# A nanobody on the helical face of a DUF3791 domain-containing protein

The surface this nanobody covers is mostly helical, a patch of aromatic and other nonpolar side chains with charged and polar groups around it. It belongs to a DUF3791 domain-containing protein from Schaedlerella, and the sequence used may be one domain of that protein. All structures and outcomes here are computed rather than measured, so the binding effects may be mistaken.

Target: MSKREQLMEYITQDVVAFLAEDRQLDFAEAMRIFYTSETYERILDEETGLYLEGAAYIYDILTTELDHGGLTQPEY

Starting nanobody: QVQLVESGGGLVQPRGSLRLSCAASGFISDFKFVSWYRQAPGKEREMVSTILIRTGRTNYSDSVKGRFTISRDNAKNTVYLHMNSLKPEDTAVYYCNAFKRGENPWGQGTQVTVSS

Backbone model:
Amino acid sequence: MSKREQLMEYITQDVVAFLAEDRQLDFAEAMRIFYTSETYERILDEETGLYLEGAAYIYDILTTELDHGGLTQPEY
Amino acid sequence: QVQLVESGGGLVQPRGSLRLSCAASGFISDFKFVSWYRQAPGKEREMVSTILIRTGRTNYSDSVKGRFTISRDNAKNTVYLHMNSLKPEDTAVYYCNAFKRGENPWGQGTQVTVSS
């Protein structure tokens, strides 16, 4: 497993745990939400550098996406 | 489309053990994770355990932590649930479910009955 893949696994583990706890979801459902999110797609793109960020930062992006239906709000 | 078939259920006495198997018709390495769920009569289906296929990392519901162990055998395309210290509350139909983007198959389920 590459270093990038290892870092992504660490981020995923923490982000999914945050989501499951905050929204009272089982772990599998939280993982489905994360793996189908635009946030996950951006992490897969190495040019974003997001896989180098902390899980709390990524989680903030994910919750914004879930609450507003996308990665960016129209007002921004 | 990958199909999943559960087996290994049955009647067992309290504090007994069972091993459930979830055999896939294709490669389980293609999936992100595989989960076991259970549903008792009149209750909502609940997650029991999950395994991330690539890393082997596991997650358990609080109700089964320390008693159940999920594992995988990629060569056999099978995920197992080792159930120990079984209680009447564990009586349910157990289903396996696999996930990857675009594909989320369910098995038909296997009955586990823990007698009193």
């Amino acid at each position: 497993m590459s270093k990038r893949e290892q870092l992504m696994e660490y981020i995923t583990q923490d982000v999914v745990a945050f989501l499951a706890e905050d929204r009272q979801l089982d772990f599998a459902e939280a993982m489905r939400i994360f793996y189908t999110s635009e946030t996950y797609e951006r992490i897969l793109d190495e040019e974003t550098g997001l896989y180098l960020e902390g899980a709390a930062y990524i989680y903030d992006i994910l919750t914004t996406e879930l609450d507003h239906g996308g990665l960016t709000q129209p007002e921004y | 489309q990958v199909q999943l078939v559960e087996s290994g259920g049955g009647l067992v006495q309290p504090r007994g053990s069972l091993r459930l198997s979830c055999a896939a018709s294709g490669f389980i390495s293609d999936f992100k994770f595989v989960s076991w769920y259970r549903q008792a009569p009149g209750k909502e289906r609940e997650m029991v355990s999950t395994i991330l296929i690539r890393t082997g990392r596991t997650n358990y519901s609080d109700s089964v932590k320390g008693r159940f162990t999920i594992s995988r055998d990629n060569a056999k395309n099978t995920v197992y649930l080792h159930m120990n210290s079984l209680k009447p509350e564990d009586t349910a139909v157990y289903y396996c479910n696999a996930f990857k983007r675009g594909e989320n198959p369910w098995g038909q389920g296997t009955q586990v009955t823990v007698s009193s």

Numbering runs sequentially along each chain and follows no antibody scheme. Mutations are always in the binder, and target residues are marked as such. Each trial is made on, and compared with, the reference, meaning the best design so far.

## Contacts from the three CDRs

Trial 1 is F33V. In CDR1, F33 lies against target A28, M31 and Y35. The mutation is predicted to be strongly deleterious, and the starting design remains the reference. No reliable pose emerges. Valine is hydrophobic too, but probably too short to span the patch that the ring covers.

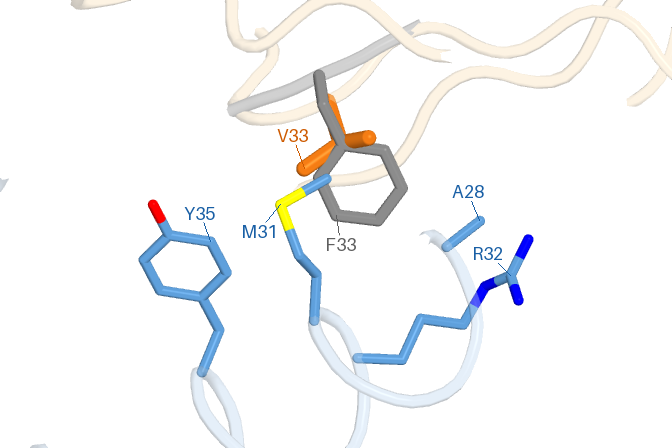
F33V overlaid on the reference pose near target A28, M31, R32 and Y35, with the old side chain gray, the new one orange and target residues blue. These views use one predicted model apiece and draw its polar contacts as dashes; some don't hold up in repeat predictions, and the text doesn't count them.

Trial 2 is R54E+N97L. R54 in CDR2 touches target M1 and forms a salt bridge with target E5, while N97 in CDR3 only grazes target R32. The variant is a much poorer predicted binder and is dropped. Its placement is uncertain. A glutamate facing target E5 would turn attraction into repulsion, though N97L may share the blame.

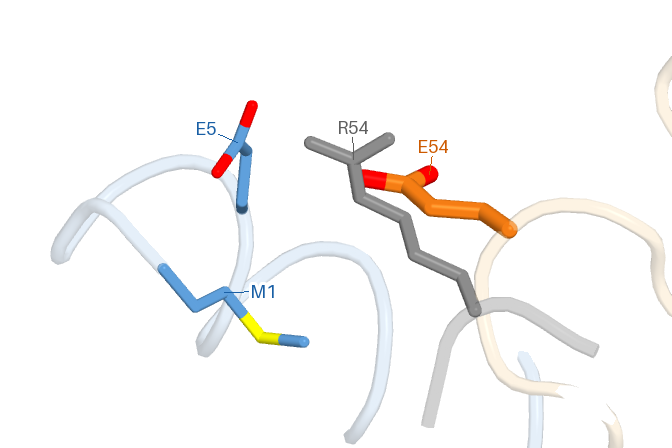
R54E with target M1 and E5.

Trial 3 is R101Y. This CDR3 arginine rests on target T36 and E41 and pairs with the latter's charge. The change is computed to be highly unfavorable, so R101 stays. The model finds no dependable pose, plausibly because a neutral ring cannot replace the salt bridge.

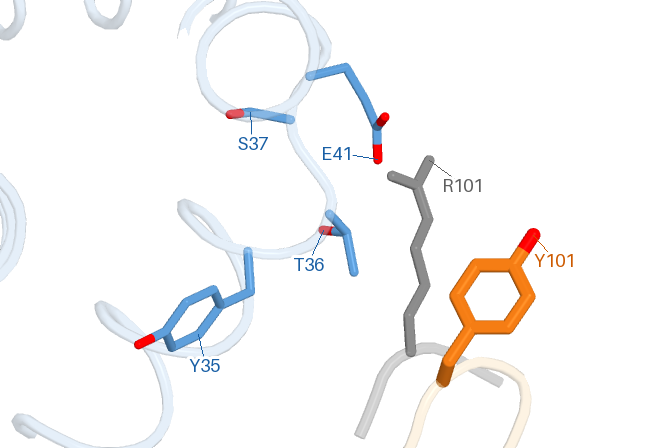
R101Y with target Y35, T36, S37 and E41.

## CDR2 and the end of CDR3

Trial 4 is R57F, at a CDR2 arginine that hydrogen-bonds to target Q13. The modelled interaction gets stronger, and this variant becomes the reference. F57 lies against target Q13 and F27, while L52 loses target F27 and R101 keeps its salt bridge with less packing on target E41. Covering nonpolar surface with a ring seems worth more here than the hydrogen bond.

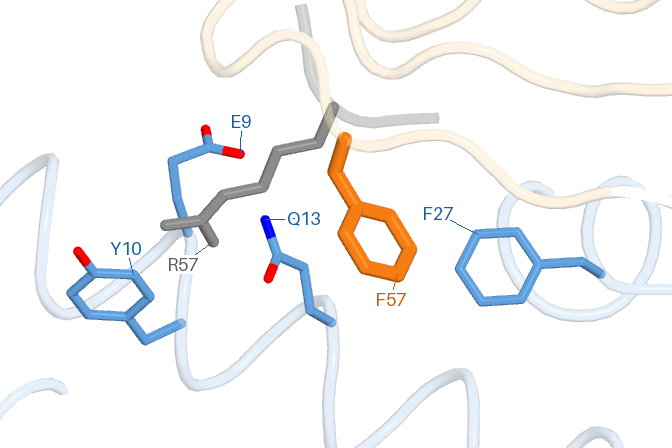
R57F with target E9, Y10, Q13 and F27.

Trial 5 is T55I+N59I. Both sit in CDR2, T55 against target E9 and N59 against target F27. The pair is predicted to be severely damaging and is discarded. No trustworthy pose results. Each mutation puts a branched hydrocarbon in place of a small polar group, but this trial cannot separate their effects.

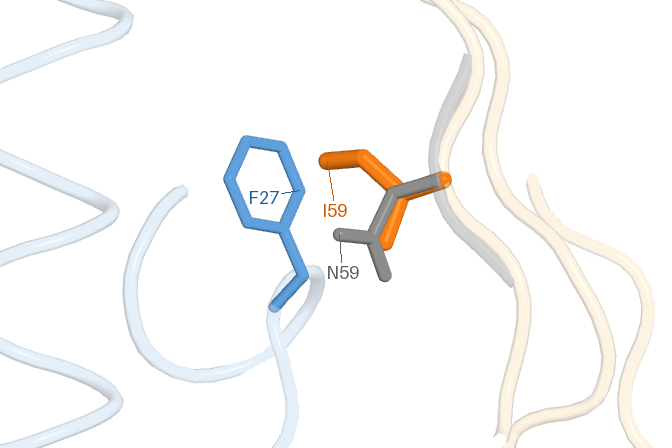
N59I overlaid on the reference pose beside target F27.

Trial 6 is N104E. In the current reference, this CDR3 asparagine only brushes target R32. The mutation is predicted to be beneficial and is carried forward. E104 forms a salt bridge with target R32, and F33 loses a contact with that arginine. Pairing opposite charges is the likely gain.

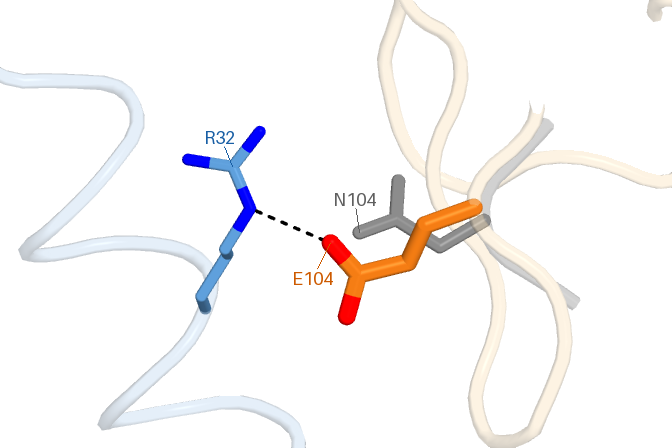
N104E with target R32.

## Around target F27, A28 and R32

Trial 7 is S35N, at a CDR1 serine in marginal contact with target A28. The result is a poorer predicted binder, so S35 is retained. N35 only skims target A28 and R32, while F33 picks up target R32 and R54 picks up target E9. Those added contacts do not explain the decline; perhaps the larger amide fits badly.

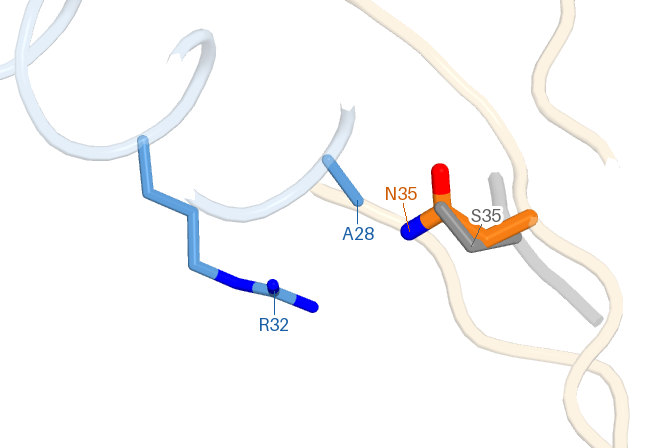
S35N with target A28 and R32.

Trial 8 is F33R+F99I. F33 covers target A28, M31 and Y35, and F99 in CDR3 covers target R32, Y35 and T36. The modelled interaction gets far weaker, and the reference stands. The variant has no convincing pose. Both rings flanking target Y35 are gone, and a positive charge is introduced near target R32; any of these could contribute.

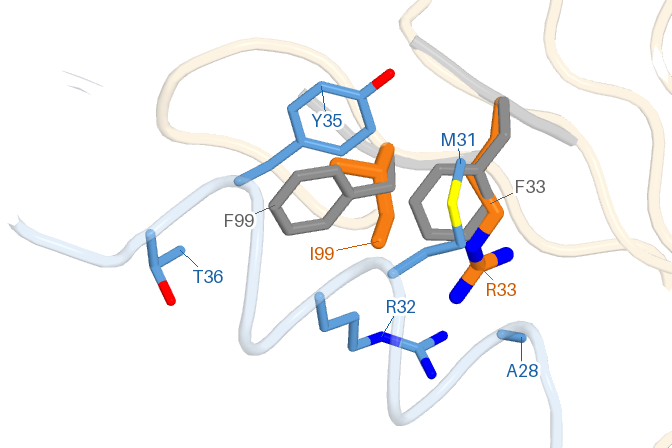
F33R+F99I overlaid on the reference pose with target A28, M31, R32, Y35 and T36.

Trial 9 is R54N+F57S+F99R. R54 pairs with target E5, F57 touches target Q13 and F27, and F99 meets target R32, Y35 and T36. The combination is computed to be very unfavorable and is set aside. The binder cannot be placed with confidence. With a salt bridge and two aromatic contacts removed together, no single cause can be assigned.

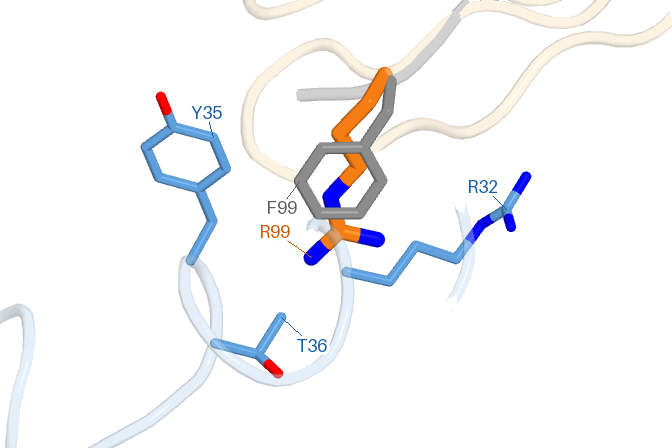
F99R overlaid on the reference pose with target R32, Y35 and T36.

Trial 10 is F57W+N97W. F57 sits on target Q13 and F27, and N97 now hydrogen-bonds to target R32. Together the mutations are predicted to be deleterious, and neither is kept. W57 holds target Q13 but loses target F27, and W97 trades the hydrogen bond for packing on target R32. F33 gains target R32, while framework Y37 gains a hydrogen bond to target D26 and contact with target A28. The bulky indoles may shift the binder into a poorer fit.

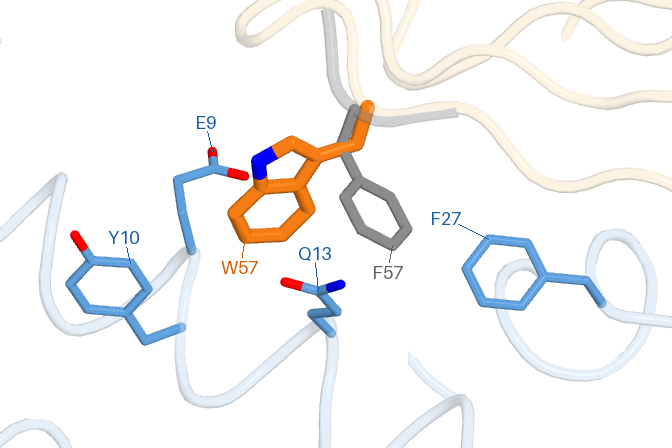
F57W with target E9, Y10, Q13 and F27.

Trial 11 is T50V+F99L. T50 in CDR2 touches target F27, and F99 spans target R32, Y35 and T36. This variant is a far poorer predicted binder and goes no further. V50 reaches target M31 as well as F27, but L99 retains only target Y35, and F33 exchanges target A28 for R32. The smaller footprint at 99 is a likely cause, although T50V is not tested alone.

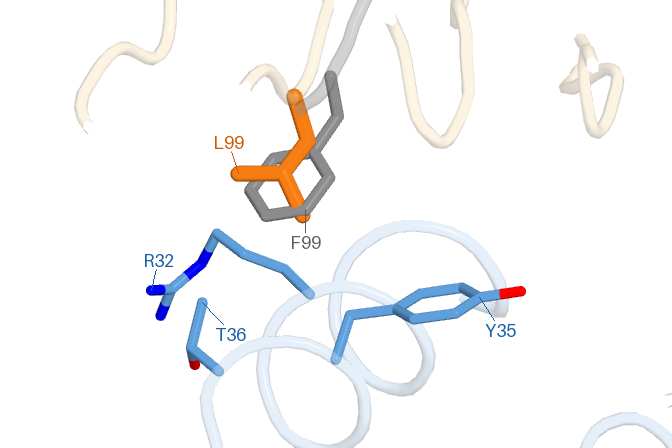
F99L with target R32, Y35 and T36.

Trial 12 is N59M, at the asparagine resting on target F27. The modelled interaction weakens, leaving the reference unchanged. M59 still touches target F27, and L52 regains it, so the contacts offer no clear explanation. A hydrophobic neighbor apparently does not guarantee that a more hydrophobic side chain will help.

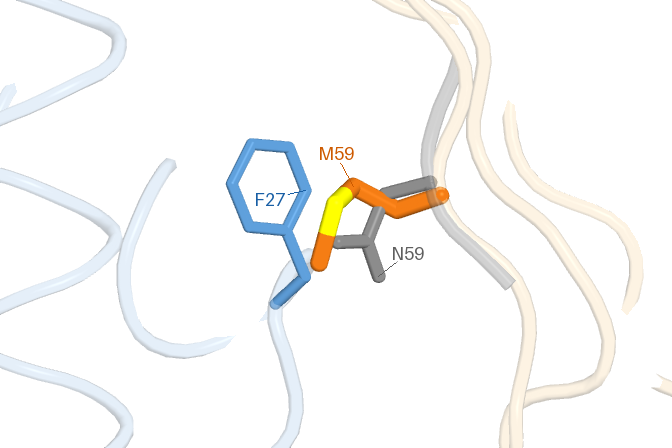
N59M with target F27.

## The CDR2 face and the center of the site

Trial 13 is L52Q+T55S+F99W. L52 in CDR2 contacts target Q13 and M31, T55 contacts target E9, and F99 contacts target R32, Y35 and T36. The set is predicted to be advantageous, and all three mutations enter the reference. Q52 keeps target M31 and hydrogen-bonds to target Y35, S55 adds a hydrogen bond to target E9, and W99 covers the same residues as F99. T50 also gains target M31. The new polar bonds or the broader ring could be responsible, and the credit cannot be divided.

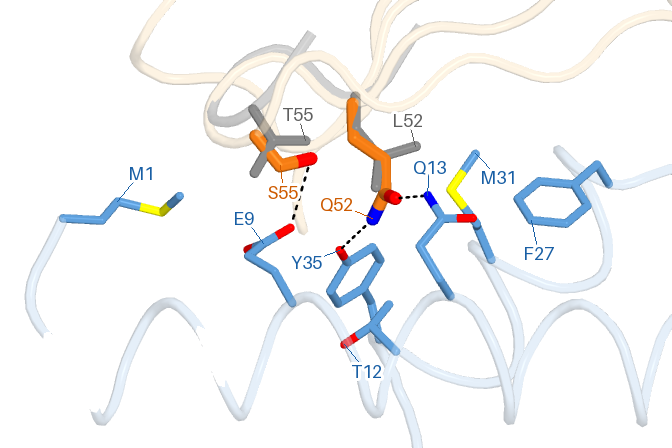
L52Q+T55S with target M1, E9, T12, Q13, F27, M31 and Y35.

Trial 14 is S35R, again at the serine that just reaches target A28. The mutation is predicted to be highly damaging and is rejected. No well-defined pose is found. Together with S35N, this suggests little room at position 35, and arginine would also bring like charge toward target R32.

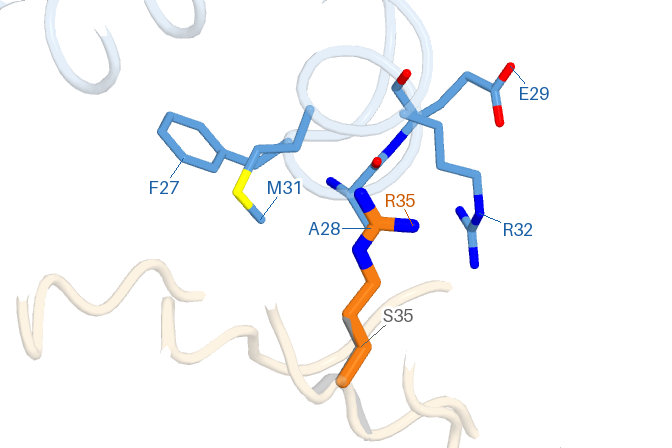
S35R overlaid on the reference pose with target F27, A28, E29, M31 and R32.

Trial 15 is F57Y. In this reference, F57 lies against target Y10 and Q13. The swap is predicted to be neutral, and F57 stays. Y57 touches target Q13 and F27. The shared six-membered ring probably does the work, with little gained or lost through the hydroxyl.

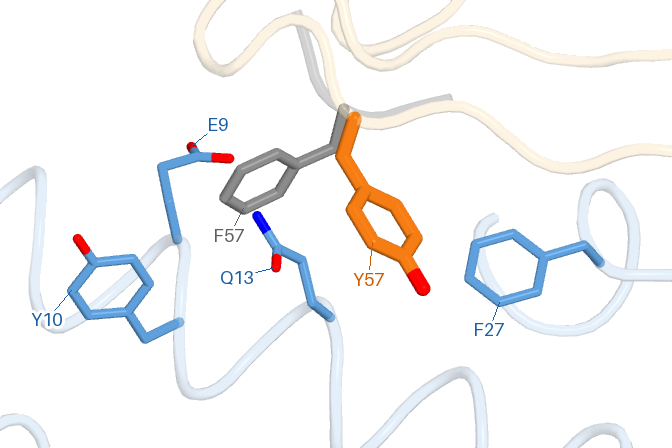
F57Y with target E9, Y10, Q13 and F27.

## CDR3 and CDR2 contacts

Trial 16 is N97S, at the asparagine hydrogen-bonded to target R32. The change is predicted to be tolerated, without a gain, so the reference keeps N97. S97 makes no consistent target contact, F33 gains target R32, and T50 moves from target F27 to A28. The hydrogen bond appears dispensable, perhaps because E104 already engages that arginine.

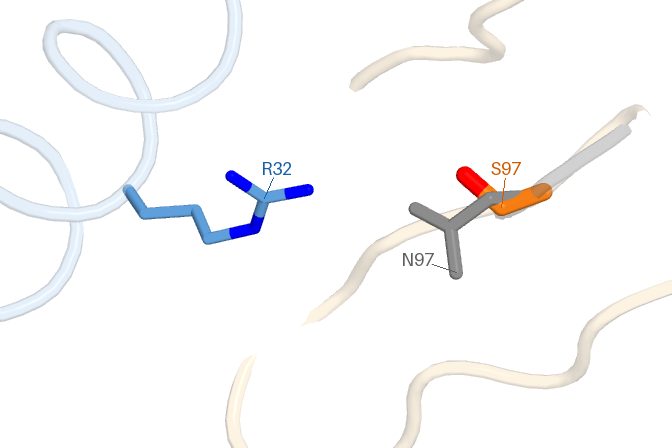
N97S with target R32.

Trial 17 is Q52I+R101K. Q52 touches target M31 and hydrogen-bonds to target Y35, while R101 touches target T36 and pairs with target E41. The variant is a better predicted binder and takes over as the reference. I52 keeps target M31 without the hydrogen bond, K101 keeps the salt bridge without target T36, and R54 gains target E9. Isoleucine may suit the nonpolar methionine while lysine preserves the charge, but neither mutation is isolated.

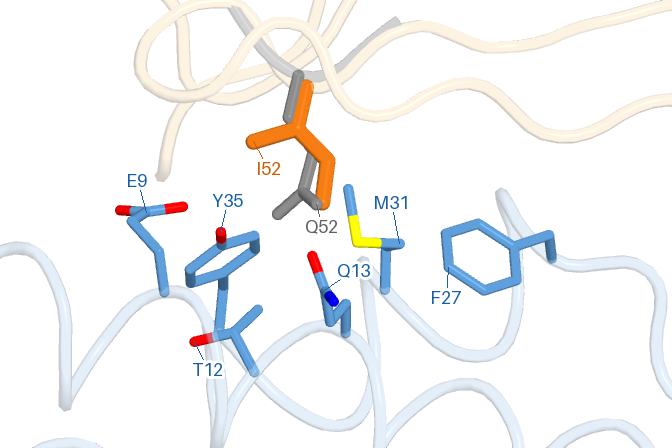
Q52I with target E9, T12, Q13, F27, M31 and Y35.

Trial 18 is N59I by itself, where N59 still rests on target F27. It is computed to be strongly unfavorable and is not adopted. I59 also touches target F27, so the contacts do not account for the drop. As with N59M, losing the polar amide may matter, and branching may add strain. N59I could therefore explain trial 5, leaving the effect of T55I unknown.

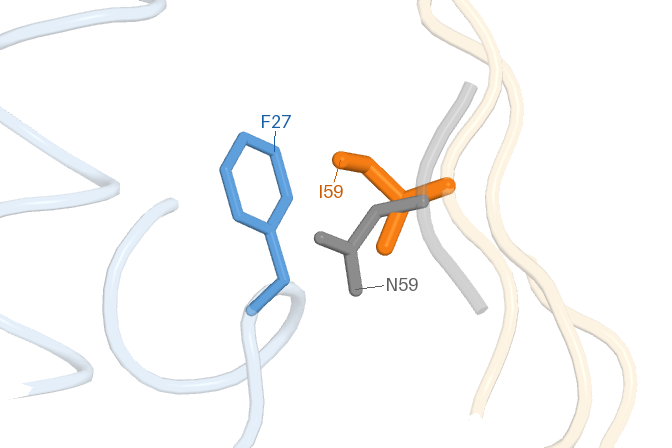
N59I with target F27.

## The whole interface

The best design overall comes from trial 17 and carries L52I+T55S+R57F+F99W+R101K+N104E relative to the start. It is a far better predicted binder than the starting nanobody, and its interface is modelled with confidence.

Final nanobody: QVQLVESGGGLVQPRGSLRLSCAASGFISDFKFVSWYRQAPGKEREMVSTIIIRSGFTNYSDSVKGRFTISRDNAKNTVYLHMNSLKPEDTAVYYCNAWKKGEEPWGQGTQVTVSS

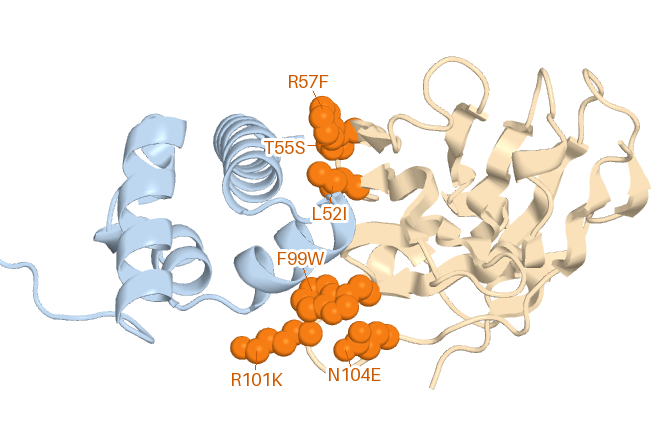
The final complex, with the target pale blue, the binder pale orange and side chains that differ from the start as orange spheres.

The predictions favor an aromatic center. F33 covers target A28, M31 and Y35, and valine is a poor substitute. Phenylalanine or tryptophan at 99 covers target R32, Y35 and T36; every variant with a nonaromatic residue there fares much worse, though each has other mutations too. Phenylalanine or tyrosine suits 57, near target Q13 and F27. Position 52 accepts several side chains against target M31, with isoleucine in the best design.

Around this center, the predictions favor complementary charges: arginine at 54 for target E5, lysine or arginine at 101 for target E41, and glutamate at 104 for target R32. Small polar residues fit elsewhere, with serine at 35, serine or threonine at 55, asparagine at 59, and asparagine or serine at 97. Binder K32, Y37 and M47 also contact the target but are never varied.

The changes to avoid, by these predictions, are shrinking the central rings, giving up the charge pairs, enlarging position 35 and making position 59 hydrophobic.